A minibinder for bacterial single-stranded DNA-binding protein

The starting design is a helical minibinder of 72 residues with no well-defined position on its target, a bacterial single-stranded DNA-binding protein. All structures and effects on binding here are computed from predictions of the interface, and none is measured.

Target sequence: MSVNKVILVGNVGKDPEVRHLDSGVAVANFPLATSETYLAKNGDRVTTTEWHNIVLWRGLADVAEKYVTKGRQLYIEGRIRTRSYDDKDGNKRYITEIYGDVMQMLGSRNDNQSSDNQSSQYNENQNSSSSKGNQKEPDFEESEGDDDLPF

Starting binder: SEYELTPAEEERLMELFSERNMRVFALDPELMRAGGLSDAEIDAIMDAAIEAMWEGFYADYYRILEERRRRQ

Predicted complex (target, then binder):
């Protein structure tokens, strides 16, 4: 018996890419940044950033499509999966994905609103209205450049 | 429904998605920039790779459904 659990609080690096299957199930993919700041021995503040590849399915993906945008702060619980490939030079490289199981939006871009109403209700939607949302593949359009992201 | 995947089929699709997504990560924008590509050129390459990954994802989904049909 083992445990595979990741807990992250971070900021979205790029608007999610979202696609819908004919079943009505959605899949979303976006990068999430976590950062740590510490005081170095020489007195400088140092910030290190880790980028995580987030994959969401079903109701969480639908929530991400509607409410997640670049810069938004999220709480994510999930499980990791790491895979390897050989690059052009024959060196082995590793990629880790986070498959999200729980997502909650944190904070608000609207300073006038109370926090109790605005972002706490993001659950997987298991009662998709099913019959089918759009039969056609959604157009997922990347906006302009986003040199904030490492890939 | 004929479009819904069983849990096992869904797990298989997730594995295939991960394999395809890995190829997008194999592209290194920083290395491309060091090699002289402009930001616009890098964005175009990354966008094309992402779209190809999604095209393959849909192909995998329908292939899984087709294999199920043949078994019935």
């Amino acid at each position: 018996m083992s445990v595979n659990k990741v807990i992250l609080v971070g900021n979205v690096g790029k608007d999610p890419e979202v696609r819908h299957l004919d079943s009505g199930v959605a899949v979303a993919n976006f990068p999430l940044a976590t950062s740590e700041t510490y005081l170095a021995k020489n007195g400088d503040r140092v910030t290190t950033t880790e980028w995580h590849n987030i994959v969401l399915w079903r109701g969480l993906a639908d929530v991400a499509e509607k409410y997640v945008t670049k810069g938004r702060q999220l709480y994510i619980e999930g499980r990791i999966r790491t895979r390897s490939y050989d690059d052009k030079d024959g060196n082995k490289r590793y990629i880790t994905e986070i498959y999200g199981d729980v997502m909650q939006m944190l904070g608000s871009r609207n300073d006038n609103q109370s926090s109790d109403n605005q972002s706490s209700q993001y659950n997987e939607n298991q009662n998709s209205s099913s019959s089918k949302g759009n039969q056609k593949e959604p157009d997922f359009e990347e906006s302009e450049g986003d040199d904030d992201l490492p890939f | 429904s004929e479009y819904e995947l069983t849990p096992a089929e869904e797990e298989r699709l997730m594995e295939l998605f991960s394999e395809r997504n890995m190829r997008v990560f194999a592209l290194d924008p920083e290395l491309m920039r060091a090699g002289g590509l402009s930001d616009a050129e890098i964005d175009a390459i990354m966008d094309a790779a992402i779209e190809a990954m999604w095209e393959g994802f849909y192909a995998d989904y329908y292939r899984i459904l087709e294999e199920r049909r043949r078994r019935q």

Each mutant is made from the best design so far, called the reference, and compared with it. Mutations are always in the binder.

What do E10F and M22I in helix 1 do, together with Y62R in helix 3? The mutant is predicted to bind more weakly. Neither design can be placed reliably, so contacts cannot explain the difference. The start remains the reference.

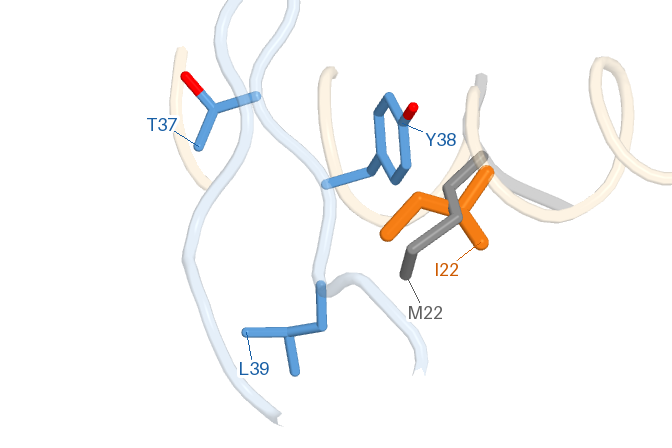
M22I near target Thr37, Tyr38 and Leu39, with the old binder overlaid on the new pose (old side chain gray, new orange, target residues blue). Dashes in these pictures mark polar contacts in a single prediction; the discussion ignores those that don't recur across predictions.

What about F25H in helix 1 with D47A in helix 3? This mutant is predicted to bind more tightly. It takes a definite position, with His25 against target Asn53 and Ile95, while Ala47 makes no lasting contact. A polar ring may suit this partly polar patch better than phenylalanine, though either mutation could be responsible. Both enter the reference.

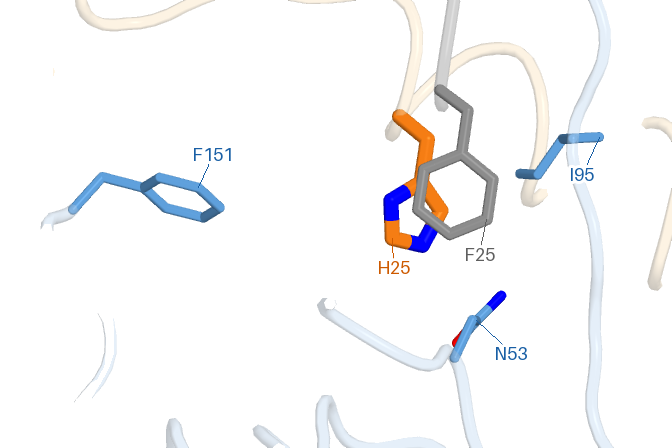
F25H beside target Asn53, Ile95 and Phe151.

How do E4Q, S18D and A26L fare? Predicted binding is much weaker, and the placement becomes uncertain. Loop residue Glu4 only grazes target Ser23, but in helix 1, Ser18 hydrogen-bonds to target Glu97 and Ala26 meets target Tyr85. Aspartate may repel that glutamate, and leucine may crowd the tyrosine.

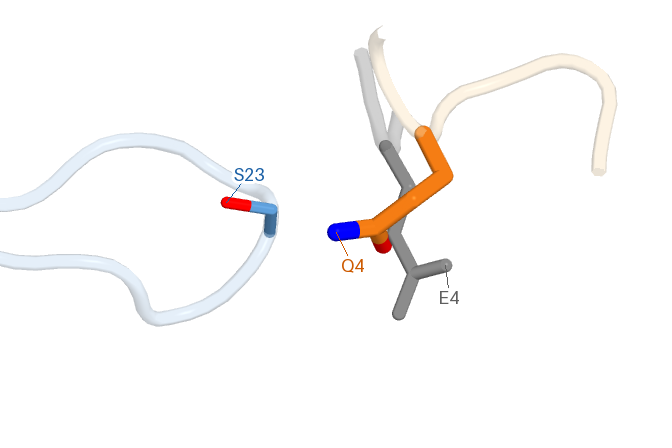
E4Q near target Ser23, overlaid on the reference pose.

What follows from E19V and M22P in helix 1? The mutant is predicted to bind far more weakly, with no settled position. Valine cannot reproduce Glu19's salt bridge to target Arg83. Proline lacks Met22's reach across target Arg83, Tyr85 and Ile95, and probably distorts the helix.

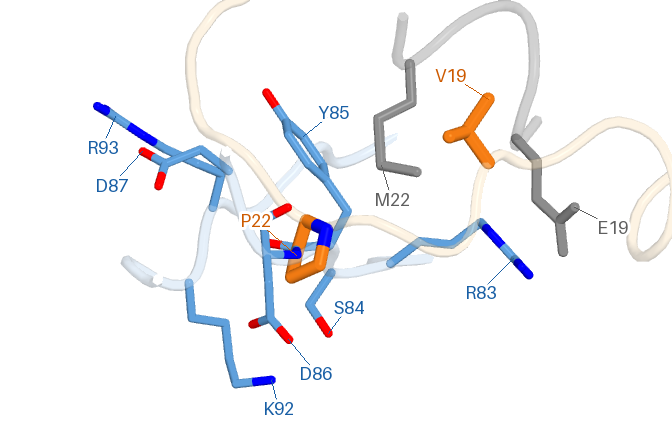
M22P and E19V near target Arg83 and Tyr85, overlaid on the reference pose.

What happens with Y3T, E10Q and H25Q? Much weaker binding is predicted, with an unreliable placement. In the reference, Tyr3 touches target Asp22 and Ser23, Glu10 pairs with target Arg58, and His25 rests on target Asn53 and Ile95. Removing two rings and a charge plausibly loosens all three sites.

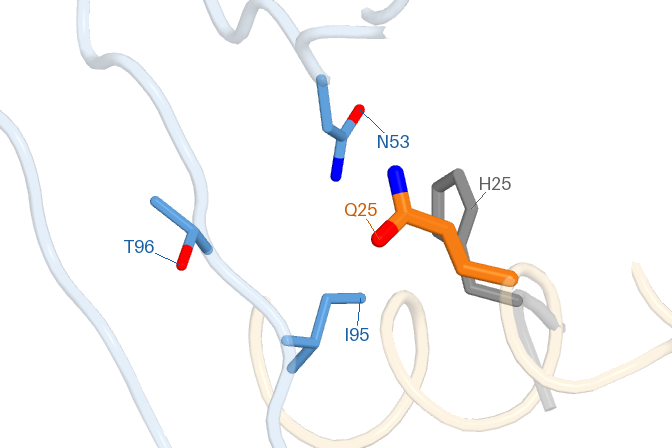
H25Q near target Asn53 and Ile95, overlaid on the reference pose.

How does Y3L combine with Y58D? The mutant is expected to bind much more weakly and has no clear orientation. Besides losing Tyr3's ring, it loses Tyr58 of helix 3, which lies along target Arg19, His20 and Leu21 and hydrogen-bonds to the His20 backbone. Short, charged aspartate is unlikely to do either job.

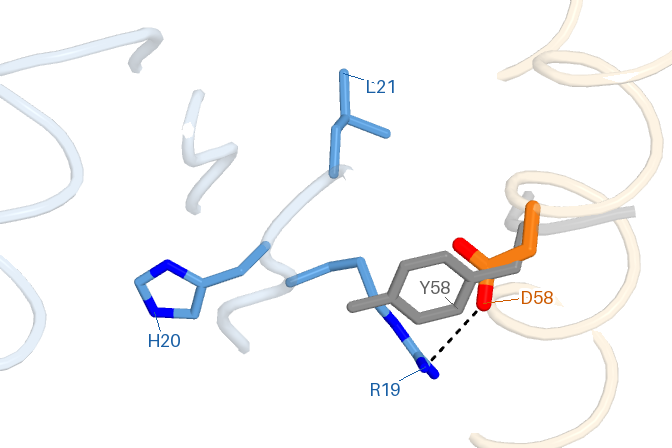
Y58D beside target Arg19, His20 and Leu21.

What if E10V and E19Q neutralize two helix 1 acids? Predicted binding weakens sharply, and the position is no longer defined. Neither replacement can keep the salt bridges from Glu10 to target Arg58 and from Glu19 to target Arg83, suggesting that at least one of these pairings matters.

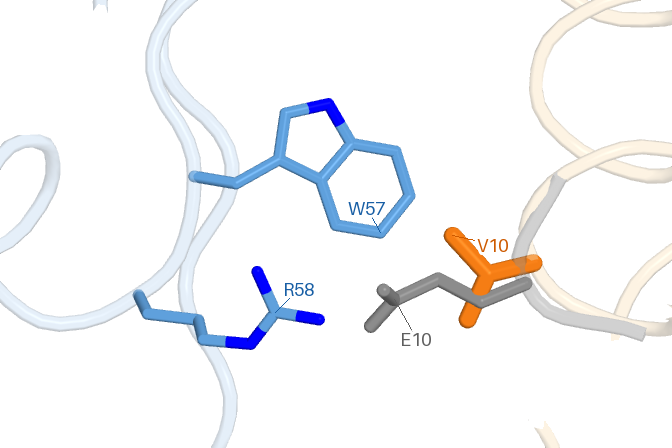
E10V near target Trp57 and Arg58, overlaid on the reference pose.

What comes of E19K, I50A and W54F? This mutant is predicted to bind far more weakly and cannot be placed with confidence. Lysine would face target Arg83 with a like charge. In helix 3, Ile50 touches target Glu17, and Trp54 covers target Glu17, Arg19 and Val27, a surface that smaller side chains may underfill.

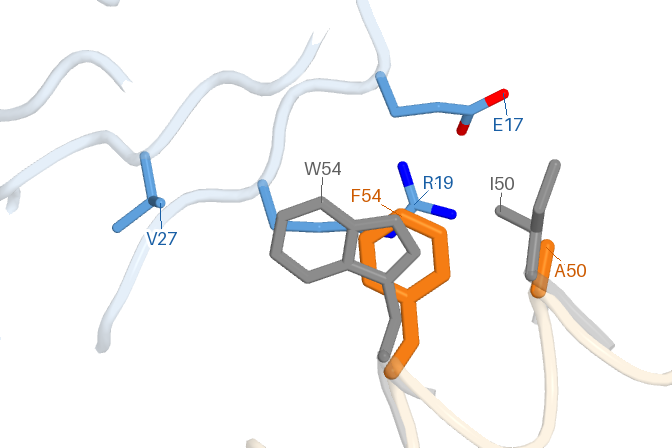
W54F and I50A near target Glu17, Arg19 and Val27, overlaid on the reference pose.

How does helix 1 respond to S18N and M22Y? The prediction is much weaker binding, without a dependable pose. Ser18 and Met22 lie one turn apart, both against target Arg83. Larger replacements may crowd this patch and disturb the hydrogen bond to target Glu97.

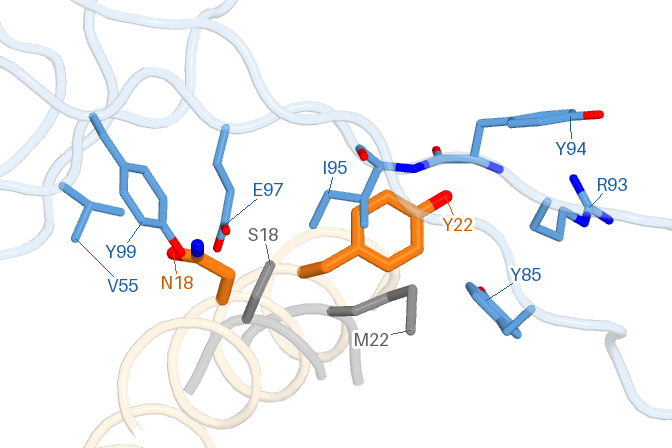
M22Y and S18N near target Tyr85, Ile95 and Glu97, overlaid on the reference pose.

What do M14Y, N21M and Y61S do? The mutant is predicted to bind much more weakly, its location uncertain. A rigid ring may not fit where flexible Met14 meets target Trp57 and Tyr99. Methionine cannot replace Asn21's hydrogen bonds to target Asn29 and Glu97, and serine offers target Leu21 far less surface than Tyr61.

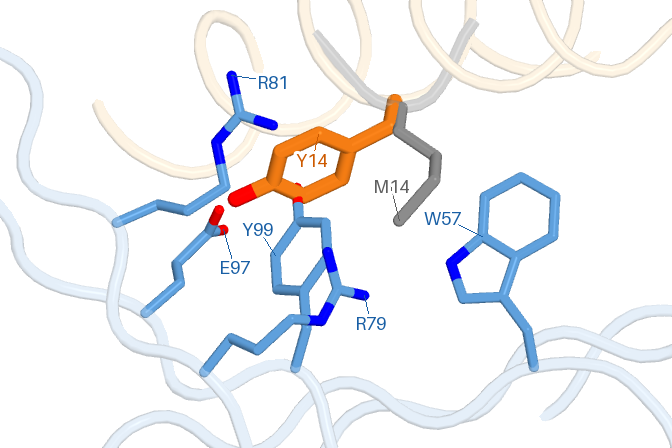
M14Y near target Trp57 and Tyr99, overlaid on the reference pose.

What about L13F, M14L and E19Q? Binding is computed to be far weaker, and no firm arrangement emerges. Leu13 and Met14 both lean on target Trp57, so shape may matter beyond hydrophobicity. However, losing the salt bridge to target Arg83 could also explain the result.

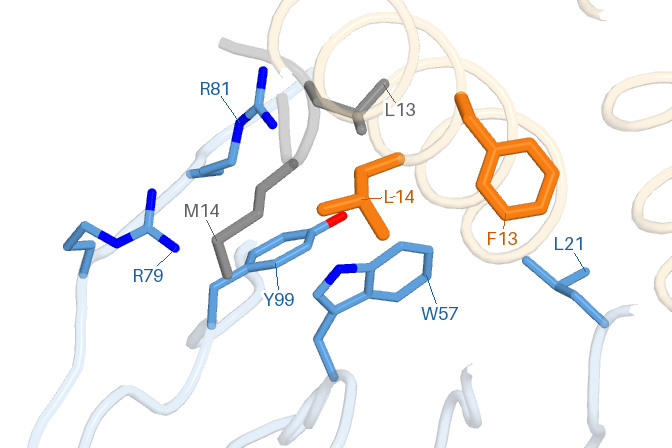
M14L and L13F beside target Trp57 and Tyr99.

How do E10Q, E11L and E15N affect binding? It is predicted to be much weaker, with the binder's position unresolved. Glu10 pairs with target Arg58, Glu11 with target Arg81, and Glu15 with target Arg81 and Arg83. Neutralizing all three probably removes much of helix 1's attraction to these arginines.

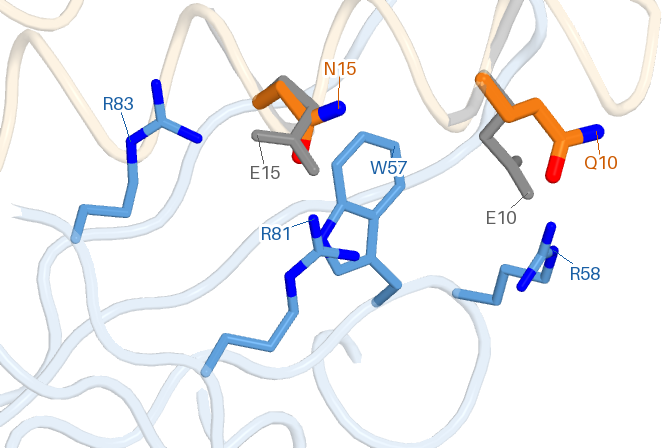
E10Q and E15N near target Arg58, Arg81 and Arg83, overlaid on the reference pose.

What happens with E15D, F57L and R63E? The mutant is predicted to bind far more tightly. Asp15 keeps the salt bridge to target Arg81 and trades the one to Arg83 for a backbone hydrogen bond. In helix 3, Leu57 retains target Leu21 and Val27 but gives up target Trp57, which binder Phe17 now touches. Position 63 has no consistent partner before or after.

Elsewhere, binder Trp54 reaches target Asn29, and binder Asn21 switches a hydrogen bond from target Glu97 to Asn53. Binder Tyr3 and Glu11 release target Ser23 and Arg81, respectively. Smaller side chains may let the helices settle better, but no mutation is tested alone. All three join the reference.

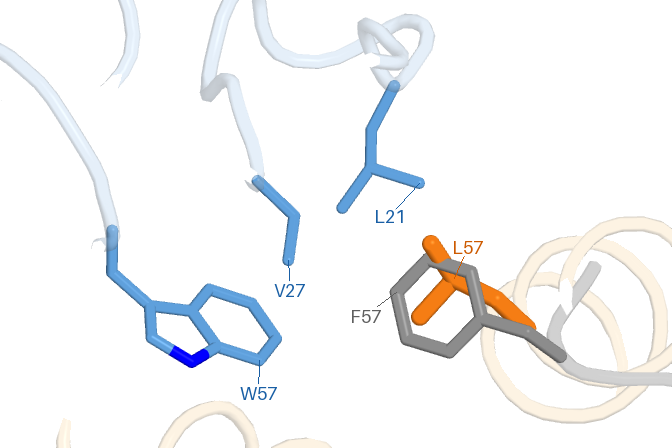
F57L beside target Leu21, Val27 and Trp57.

What follows from M22L, A26I and W54I? Far weaker binding is predicted, and the pose becomes doubtful. Branched side chains may fit poorly where Met22 and Ala26 meet target Tyr85. Isoleucine is also unlikely to match Trp54's spread over target Glu17, Arg19, Val27 and Asn29.

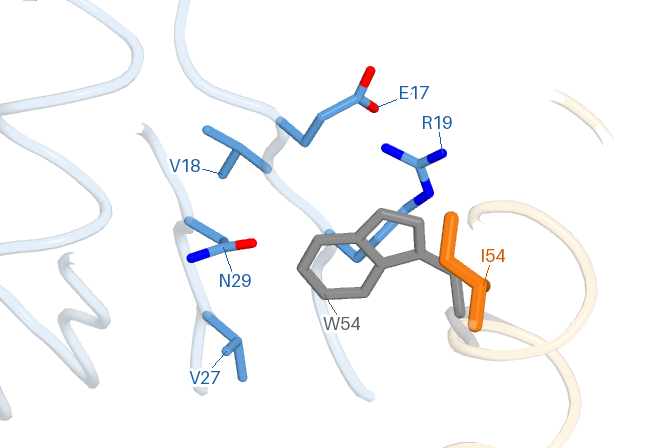
W54I near target Glu17, Arg19, Val27 and Asn29, overlaid on the reference pose.

How do M22Y, I50L and L57F fare? The mutant is expected to bind much more weakly, with no secure placement. Tyrosine may crowd Met22's site on target Arg83, Tyr85 and Ile95. Leu50 reshapes the side chain next to target Glu17, and restoring Phe57 may undo the earlier repacking.

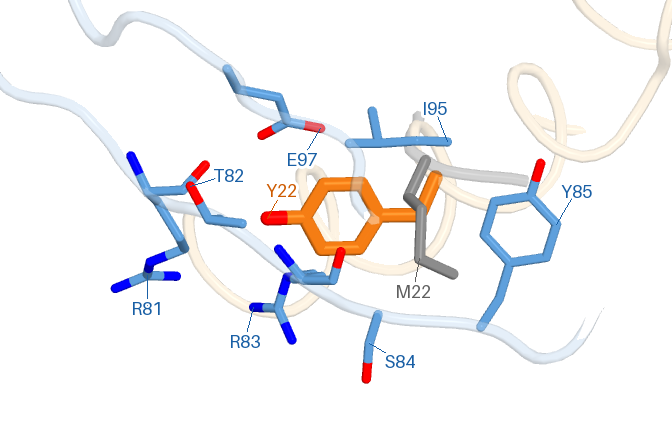
M22Y near target Arg83, Tyr85 and Ile95, overlaid on the reference pose.

What do E11R, R23A and I50F do? Tighter binding is predicted. Positions 11 and 23 make no persistent target contact in either design, while position 50 shifts from target Glu17 to Phe151, a plausible aromatic partner. Binder Trp54 gains a hydrogen bond to target Glu17, and binder Met22 and Tyr61 gain contact with target Glu97 and Ser23, respectively. The contributions cannot be separated, and all three mutations enter the reference.

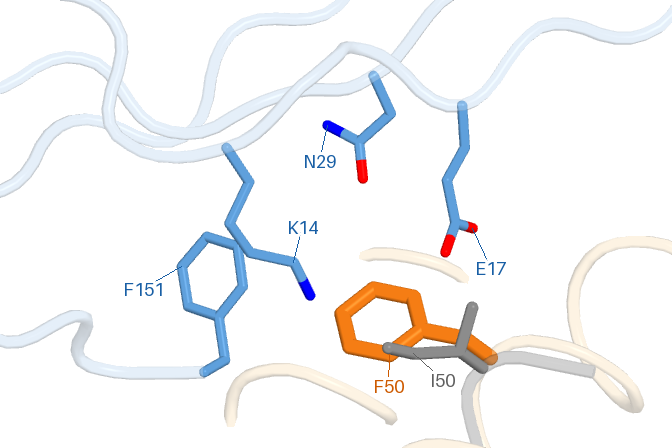
I50F beside target Glu17 and Phe151.

How does L13F combine with F17N in helix 1? The mutant is predicted to bind much more weakly, and where it sits is unclear. In the reference, Leu13 touches target Trp57, and Phe17 spans target Val27, Val55 and Trp57. Small, polar asparagine probably covers this hydrophobic patch poorly, and a new ring one turn away apparently does not compensate.

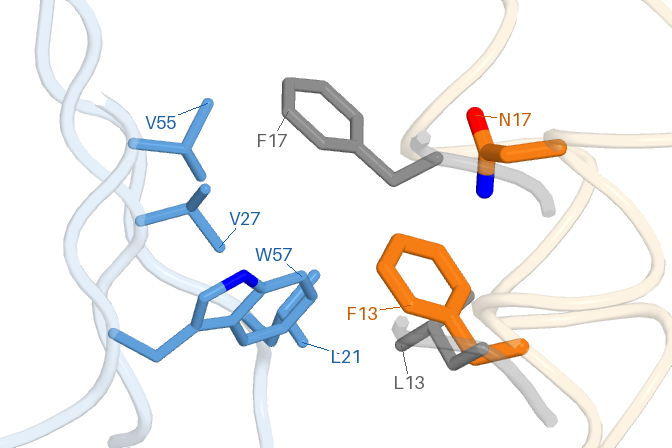
F17N and L13F near target Val27, Val55 and Trp57, overlaid on the reference pose.

What comes of E19Q with N21H? The mutant is predicted to bind far more weakly. Gln19 still touches target Arg83 but forms no salt bridge. His21 hydrogen-bonds to target Asn29 and Glu97 instead of Asn29 and Asn53, and rests against all three. Binder His25 also loses its bond to target Asn53 while gaining contact with target Ile95. Added packing apparently cannot offset the lost charge and altered polar network.

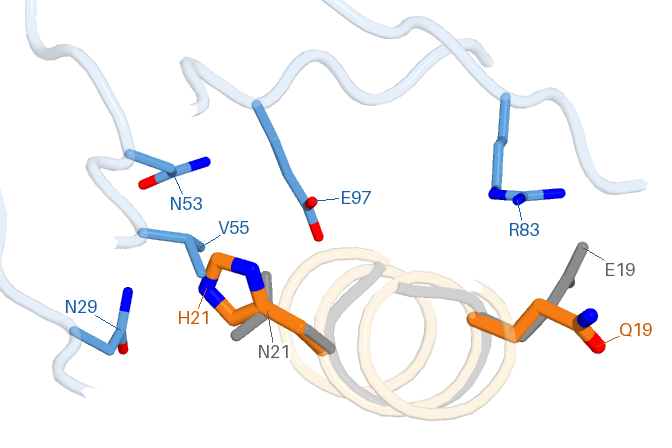
N21H and E19Q near target Asn29, Asn53, Arg83 and Glu97, with the old binder overlaid on the new pose.

What happens with E10D, M14K and A26Q in helix 1? Much weaker binding is predicted. Asp10 keeps the salt bridge to target Arg58. Lys14 still meets target Trp57, but it no longer packs against target Tyr99 and brings a positive charge close to Arg58, which probably repels it. Gln26 touches target Tyr85 and Ile95 but lacks Ala26's backbone hydrogen bond to the tyrosine.

Elsewhere, binder Ser18 reaches target Tyr99, and binder Asn21 swaps target Asn29 for Glu97. Binder Tyr58 loses its bond to the target His20 backbone, and binder Tyr61 leaves target Ser23, suggesting that the disturbance spreads to helix 3.

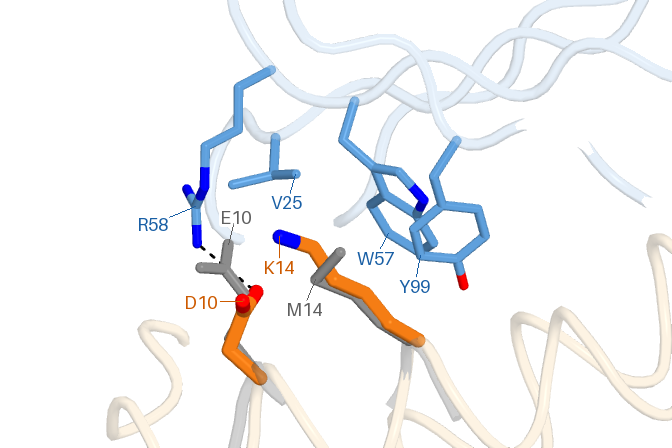
M14K and E10D beside target Trp57, Arg58 and Tyr99.

The best design overall carries E11R, E15D, R23A, F25H, D47A, I50F, F57L and R63E. It has a confidently modelled interface and is predicted to bind far more tightly than the start.

Final binder: SEYELTPAEERRLMDLFSERNMAVHALDPELMRAGGLSDAEIDAIMAAAFEAMWEGLYADYYEILEERRRRQ

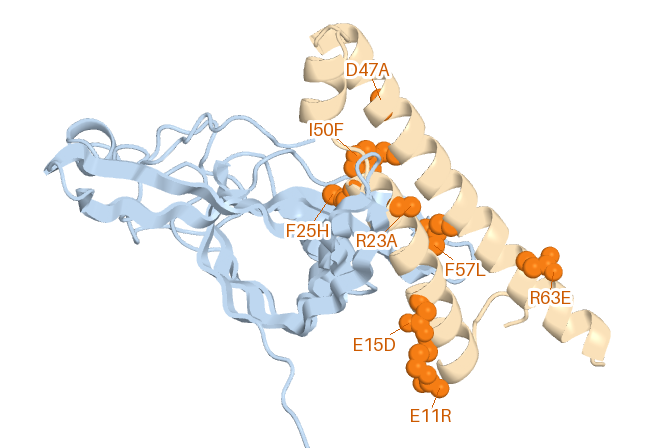
The final complex, with the target pale blue, the binder pale orange and side chains that differ from the start as orange spheres.

Because mutations always come in groups, lessons about single positions are inferences. On helix 1, the predictions favor acids at 10, 15 and 19, facing target Arg58, Arg81 and Arg83, and hydrophobic Leu13, Met14 and Phe17 around target Trp57. They favor polar Ser18, Asn21 and His25 for hydrogen bonds to target Glu97, Asn29 and Asn53, with flexible Met22 over target Arg83 and Ile95 and small Ala26 against target Tyr85.

On helix 3, they favor Phe50 beside target Phe151, broad Trp54 across target Glu17, Arg19 and Val27, and Leu57, Tyr58 and Tyr61 around target Leu21. They argue against neutralizing the paired acids, putting lysine at 14 or 19, enlarging 18 or 26, replacing either interface methionine, and shrinking the aromatic side chains at 17, 54 and 58.